The target is a bacterial DUF4468 domain-containing protein.

Target sequence: MKTFLITLVAIFIMPSAYAKSPPQWLYNAIKVSNPNELAYFVQVSDSCPFTSDEINEITEGVLIRSRIKPLKDDIFVSGRIYLNLGISCVKLDGSSQVFAIKSAFGRYEPTPAIIYDYPFGFNGIGPKEYILTNFKSSTERAITAFVKSNFNL

Starting binder sequence: MKSFIEKLQEIYDRFQAEVRDLISEFRKKGGGPEDVLKLFEEIQRRQQQFLKEVADLIREERQ

Co-folded model of the target and the binder:
């Protein structure tokens, strides 16, 4: 039973996005005229063992370290690229959560909004610190793609 | 008889299809900022339901 759960955690947490470089169509879609700023929008479910403020701090830290001005929640500007981030949790036992991290770019068109179908997210099972570590990593992968696209790296 | 992995894949595939349907319906109707925020909230709610199904499946396997 316990060995089976460890195997399932590995399968659950290793979706194809973890092993692959983003496709050229995504790089093209997230190239912008002003890459020194990026809008983002965060959703954290109430059942998670942390707050949206904690998640905002991590997100802003990743952006600032990449020299990108974080535009929190400022996504409703025509043509603006944004990063949609989110975490959902369901308590499993003790301090363990089943969690899903959403990390995907979108573009606000006046109507409708567009979410690009390339996830930088991660699904898994673990305690608070494991979730936060994976959220930071997921955000870093998304920001790396943004930087590579916009600075031709 | 379905394995645990096959059951997990089915739950995941259903969730993915639900999210694609939500986005597709939103693109047909359109909307303003409030409607976009509602879409994001609904996607989060479906993700929460998906995780509940996964947690239930794990608990069943543990007996």

All structures and binding outcomes here are predicted from models of the target–binder complex rather than measured.

The first round applies V36L+Q47R to the binder's second helix, where Val36 contacts target Phe76 and Tyr108, and Gln47 hydrogen-bonds to target Ser88 beside Ala100. The pair is predicted to make the binder more potent than the starting design. Leu36 additionally reaches target Ala113, while Arg47 gives up the hydrogen bond but extends to target Lys102. Broader packing may outweigh the proximity of like charges, though neither mutation can be credited alone. This variant becomes the parent sequence.

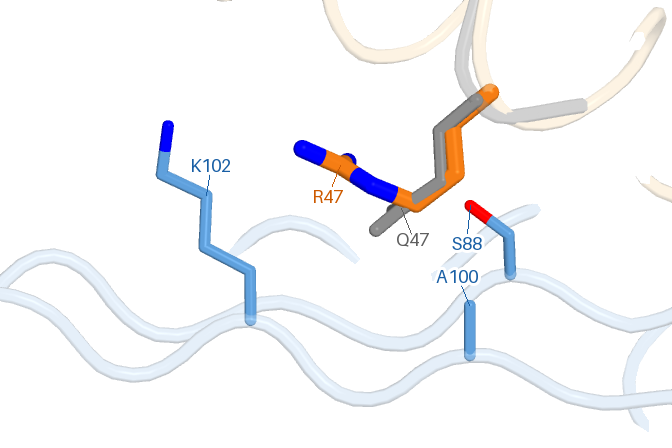
Q47R beside target Ser88, Ala100 and Lys102, with the old side chain gray, the new one orange and target residues blue. Each close-up shows one of several predicted models, with close polar atoms joined by dashes; a bond that most other predictions lack is treated as absent in the text.

Next comes F40I+K52E, also in the second helix. Phe40 lies against target Phe41, Tyr82 and Asn84, with a backbone hydrogen bond to Gln43, while Lys52 grazes target Val90. Against the parent sequence, the pair likely loses heavily on binding. Glu52 rests on Val90, but Ile40 retains only Phe41, suggesting that a branched aliphatic side chain cannot fill this aromatic site.

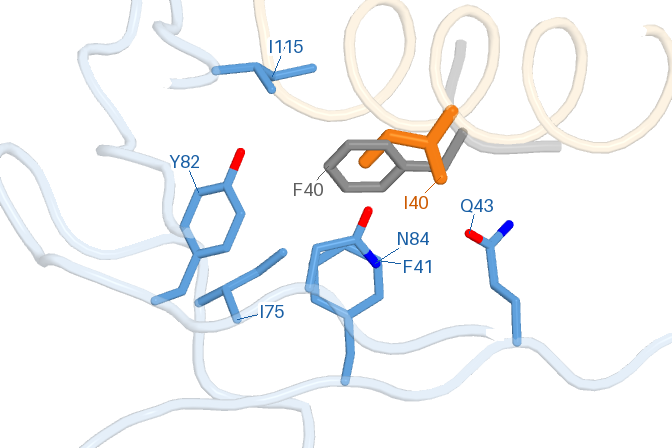
F40I with target Phe41, Gln43, Tyr82 and Asn84.

R27V+Q48K alters both helices. Arg27 hydrogen-bonds to the backbone of target Ile115, and Gln48 to target Ser45, Ser47 and the Cys89 backbone. We would expect binding to be much weaker than the parent's. Both replacements merely skim the target, and the hydrogen bonds disappear. Valine's short reach or lysine's uncompensated charge could be responsible.

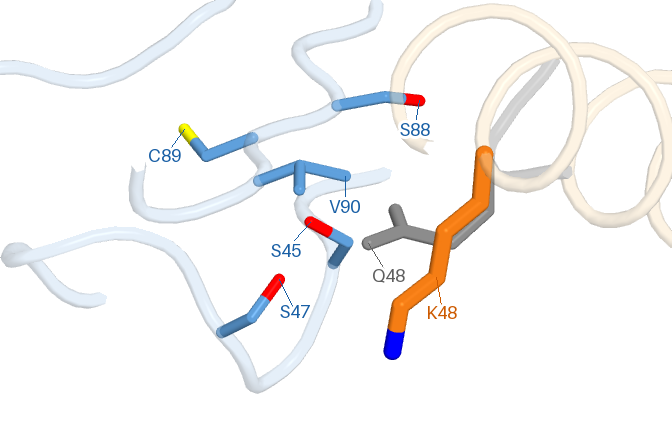
Q48K with target Ser45, Ser47 and Cys89.

In G31L+R59Y, the binder's loop residue Gly31 sits loosely by target Pro110 and Thr111, and Arg59, late in the second helix, hydrogen-bonds to the backbone of target Lys91. The modelled complex shows severely impaired binding. Leu31 gains little contact and Tyr59 holds none steadily. The lost hydrogen bond may matter, as may the backbone freedom that glycine gives a turn.

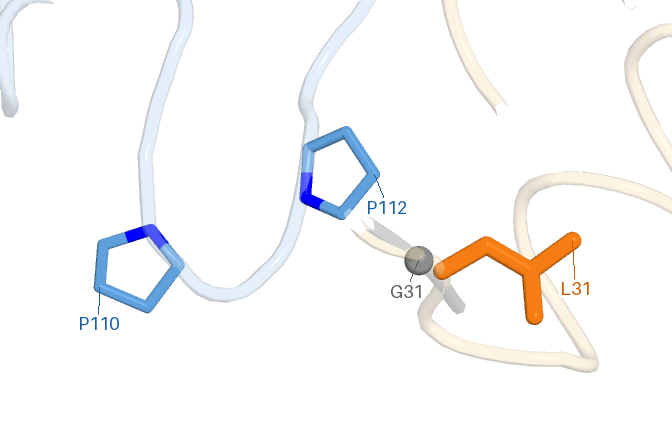
G31L near target Pro110 and Pro112.

Y12L+F40T replaces first-helix Tyr12, which brushes target Phe12 and Asn123, and Phe40 in its aromatic site. These mutations may leave the binder far less potent than the parent. Leu12 remains marginal. Thr40 touches target Phe41 and hydrogen-bonds to Gln43, but loses Tyr82 and Asn84, so a polar bond seems a poor substitute for the ring.

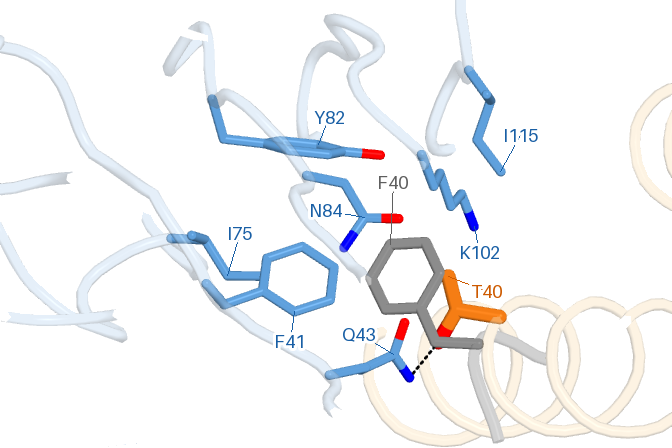
F40T with target Phe41, Gln43, Tyr82 and Asn84.

L8P+E61P acts near both ends of the binder. Leu8 contacts target Val9 and Phe12, and the Glu61 backbone hydrogen-bonds to target Lys2. The pair likely loses to the parent on binding. Pro8 shifts to target Leu8, and Pro61 has no lasting partner. Proline lacks the amide hydrogen that helical bonding requires, so either helix may be disturbed.

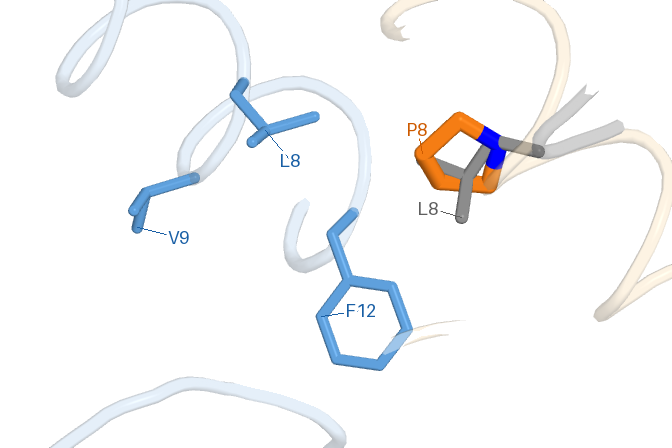
L8P with target Leu8, Val9 and Phe12.

F40S+E41L changes the binder's Phe40, set against target Phe41, Tyr82 and Asn84, and its neighbour Glu41, which grazes target Gln43. Expected binding is far weaker than the parent's. Leu41 stays peripheral, Ser40 makes only faint contacts, and binder Leu37 loses target Phe41 and Phe76. Removing the ring probably loosens the surrounding packing too.

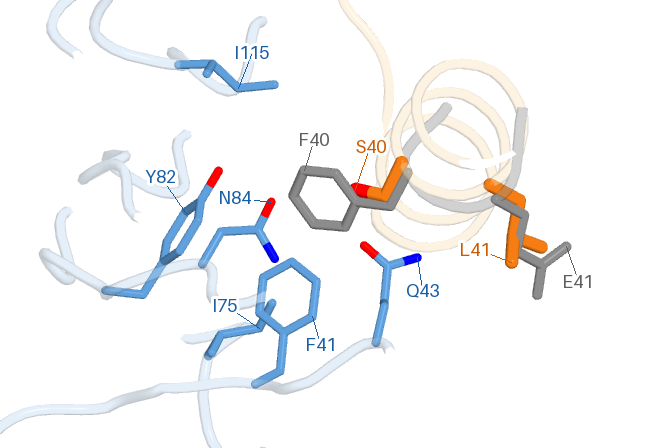
F40S+E41L with target Phe41, Gln43, Tyr82 and Asn84.

The next round tests I43V+Q48M in the second helix. Ile43 lightly touches target Lys102, while Gln48 bonds to target Ser45, Ser47 and Cys89. Predicted binding is essentially unchanged. Val43 remains marginal, and Met48 trades the hydrogen bonds for packing against target Ser45 and Ser88. Those bonds therefore appear replaceable by an uncharged side chain, but the parent is retained.

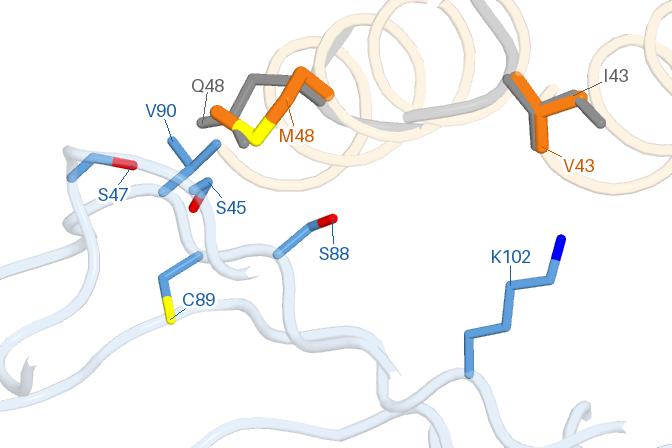
Q48M+I43V with target Ser45, Ser47, Ser88 and Lys102.

Y12L+R47Y exchanges the lightly engaged Tyr12 and also Arg47, which lies along target Ser88, Ala100 and Lys102. The binder may be about as potent as the parent. Leu12 drifts clear, and Tyr47 keeps Ala100 and Lys102, suggesting that positive charge is unnecessary here. The tolerance of Y12L also points to F40T as the cause of their joint loss earlier.

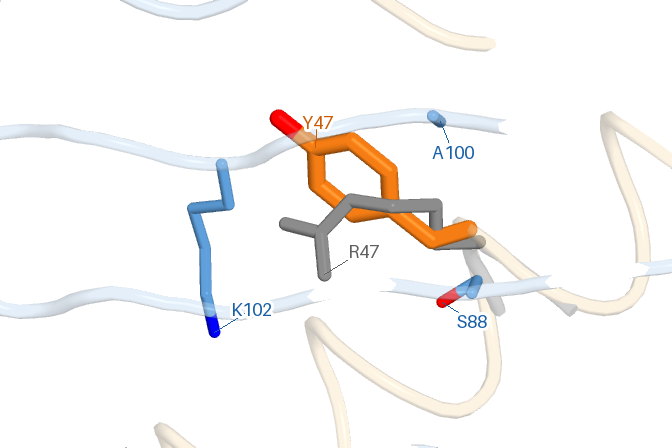
R47Y with target Ser88, Ala100 and Lys102.

In F4E+L51I, first-helix Phe4 contacts target Val9, while second-helix Leu51 nestles among target Ser88 to Val90 and Val98 to Ala100. The pair likely ties with the parent on binding. Glu4 meets target Phe4, and Ile51 keeps most of the strand contacts, exchanging Ser88 for Phe12. Similar hydrophobic bulk seems to satisfy this patch.

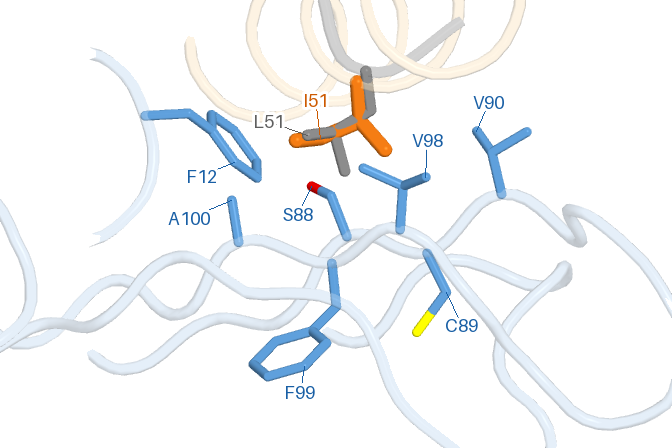
L51I with target Phe12, Val90, Val98, Phe99 and Ala100.

R59W+R62H replaces Arg59, bonded to the backbone of target Lys91, and Arg62, which forms a salt bridge with target Asp93. We would expect much weaker binding than the parent's. Trp59 finds no stable contact and His62 only brushes target Met1 and Lys2. Losing these polar links plausibly releases the end of the helix.

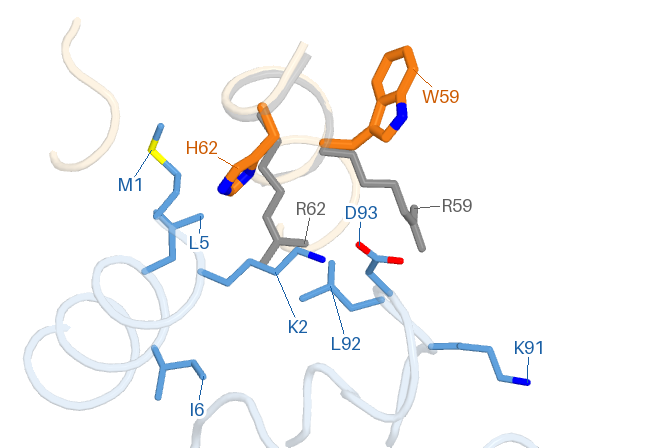
R62H+R59W with target Met1, Lys2, Lys91 and Asp93.

G31A+A55W enlarges Gly31, near target Pro110 and Thr111, and second-helix Ala55, which faces target Val90, Leu92 and Val98 with slight contact. Predicted binding is severely impaired. The binder cannot be placed reliably, so contacts offer no explanation. Tryptophan may be too large for the gap, or the loop may need glycine.

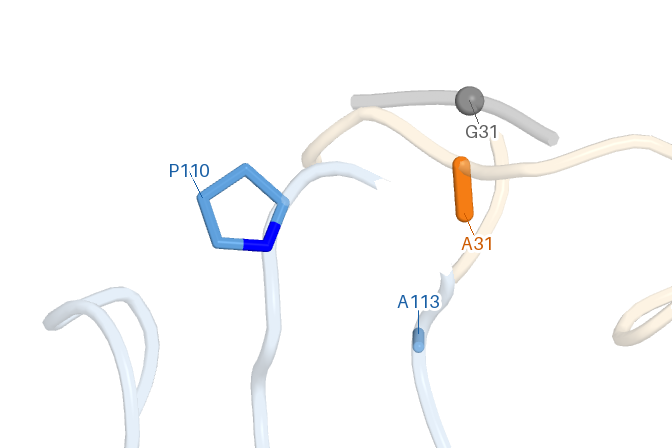
G31A near target Pro110 and Ala113.

L39S+R47K alters second-helix Leu39, which grazes target Ile115, and Arg47, alongside target Ser88, Ala100 and Lys102. The pair may render the binder far less potent than the parent. Ser39 disengages, and Lys47 keeps Ser88 and Ala100 but loses Lys102. These modest changes do not readily explain the drop, although serine could also destabilize the helix.

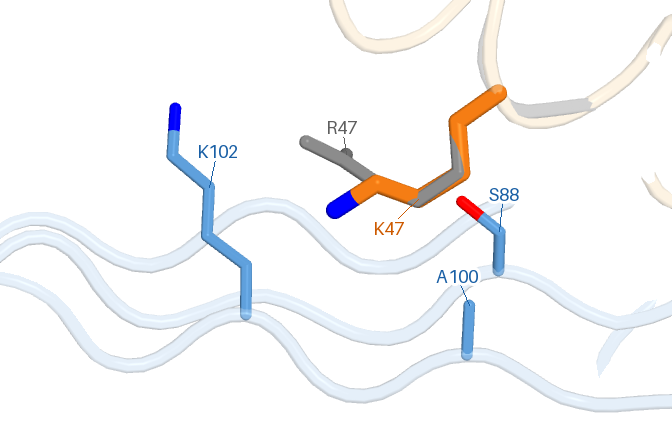
R47K with target Ser88, Ala100 and Lys102.

P33K+F40Y changes Pro33, which starts the second helix against target Phe76 and Tyr108, and Phe40, against target Phe41, Tyr82 and Asn84. The pair likely wins on binding over the parent. Lys33 keeps only Phe76. Tyr40 preserves the ring's contacts, reaches target Ile115 and adds a hydrogen bond to Tyr82. That addition is a plausible cause, although P33K may contribute. Both mutations pass into the new parent sequence.

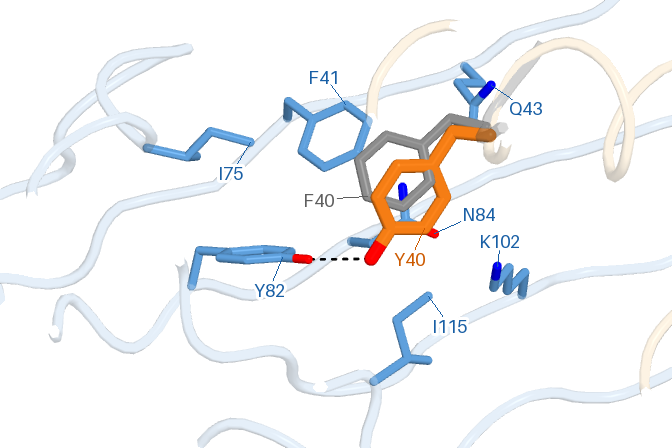
F40Y with target Phe41, Tyr82, Asn84 and Ile115.

L8Q+F50W replaces Leu8, now against target Val9 and Ile13, and second-helix Phe50, which skims target Asn123. Binding is expected to be on par with the new parent's. Gln8 only brushes target Ala10 and Ile11, while Trp50 reaches target Ala100. Either both changes are minor or they offset each other.

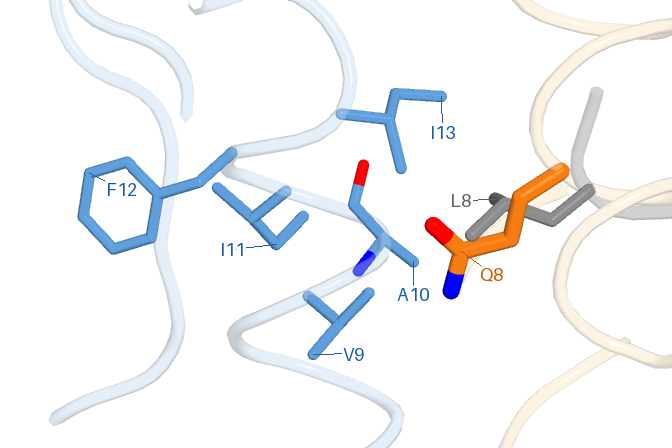
L8Q with target Val9, Ala10, Ile11 and Ile13.

L8Q+R27Y again changes Leu8, by target Val9 and Ile13, together with Arg27, bonded to the backbone of target Ile115. The modelled complex shows little change in binding. Gln8 retains Ile13, and Tyr27 preserves the hydrogen bond while resting against target Pro112. Unlike valine, tyrosine seems to supply the necessary reach and donor group.

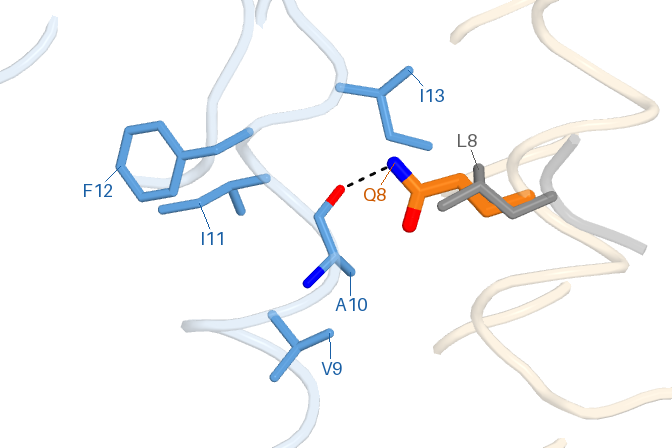
L8Q with target Val9, Phe12 and Ile13.

In Y12V+Q48I, Tyr12 now lies against target Ile13 and hydrogen-bonds to its backbone, while Gln48 bonds to target Ser45, Ser47 and Cys89. The binder may remain as potent as the parent. Val12 loses contact and Ile48 simply leans on Ser45, so neither residue's hydrogen bonding appears essential.

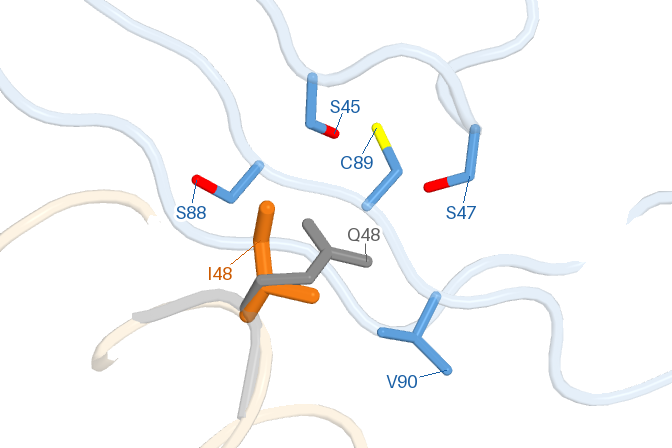
Q48I with target Ser45, Ser47 and Cys89.

F4M+Q48I pairs that mutation of the serine-bonded Gln48 with one at Phe4, which now only grazes target Val9. The variant likely ties with the parent on binding. Met4 has no steady partner, and Ile48 again meets target Ser45. Position 4 appears to contribute little, and position 48 again accepts a neutral replacement.

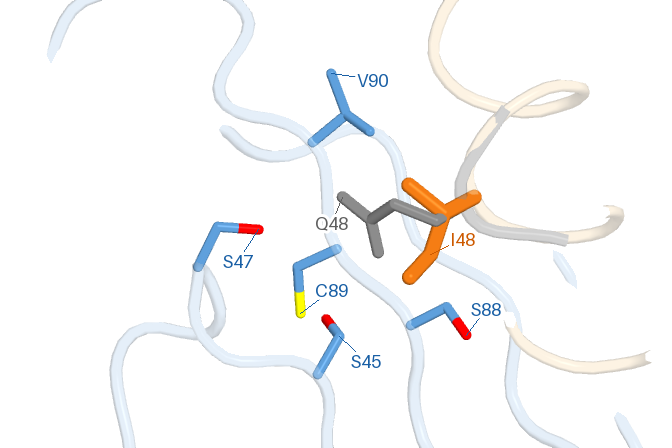
Q48I with target Ser45, Ser47, Ser88 and Cys89.

L36F+R62A alters Leu36, against target Tyr108 and Ala113, and Arg62, salt-bridged to target Asp93. We would expect binding comparable to the parent's. Phe36 additionally reaches target Phe41, Ile75, Phe76 and Tyr82, while Ala62 loses contact. The extra packing may offset the missing salt bridge, or the bridge may matter little. The parent is kept.

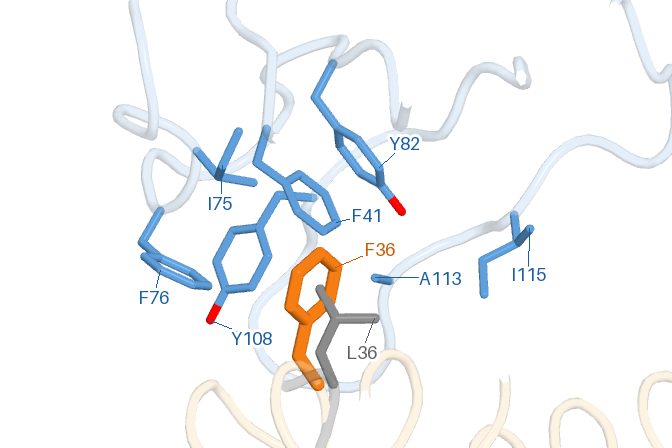
L36F with target Phe41, Ile75, Phe76, Tyr82, Tyr108 and Ala113.

The best design overall carries P33K+V36L+F40Y+Q47R. It is predicted to bind far better than the starting design, with a confidently modelled interface.

Final binder sequence: MKSFIEKLQEIYDRFQAEVRDLISEFRKKGGGKEDLLKLYEEIQRRRQQFLKEVADLIREERQ

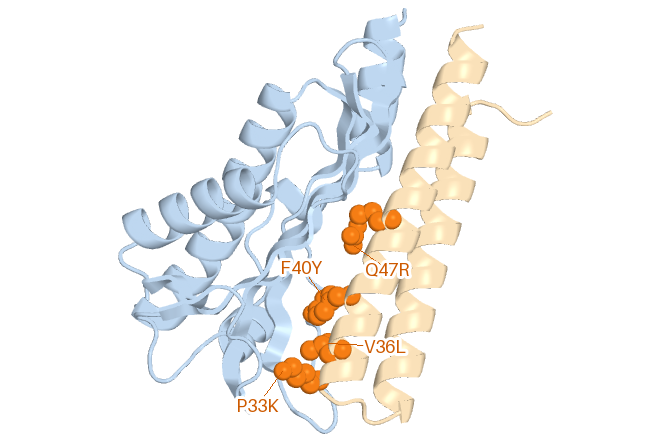
The whole final complex, with the target pale blue, the binder pale orange and side chains that differ from the start as orange spheres.

For this target, the predictions favor a binder whose second helix carries most of the interface. The clearest preference is an aromatic ring at binder position 40, with tyrosine in the best design, against target Phe41, Tyr82 and Asn84. Leucine or phenylalanine suits position 36 near target Tyr108, and leucine or isoleucine suits position 51 over target Val90 and Val98. Position 47 accepts arginine or tyrosine reaching target Lys102, position 27 a long donor to the target Ile115 backbone, and position 48 glutamine or a neutral hydrophobic residue. Binder Gln44, bonded to target Ile87 and Ser88, and Ile58, against target Leu92 and Ile125, are untested contacts. Binder positions 4, 8 and 12 appear comparatively tolerant.

The predictions disfavor non-aromatic replacements at binder position 40, prolines within the helices, and replacing Gly31 or Arg59. Valine at 27, serine at 39, lysine at 47 or 48, tryptophan at 55 and histidine at 62 also warrant caution, though each is implicated only as half of a pair.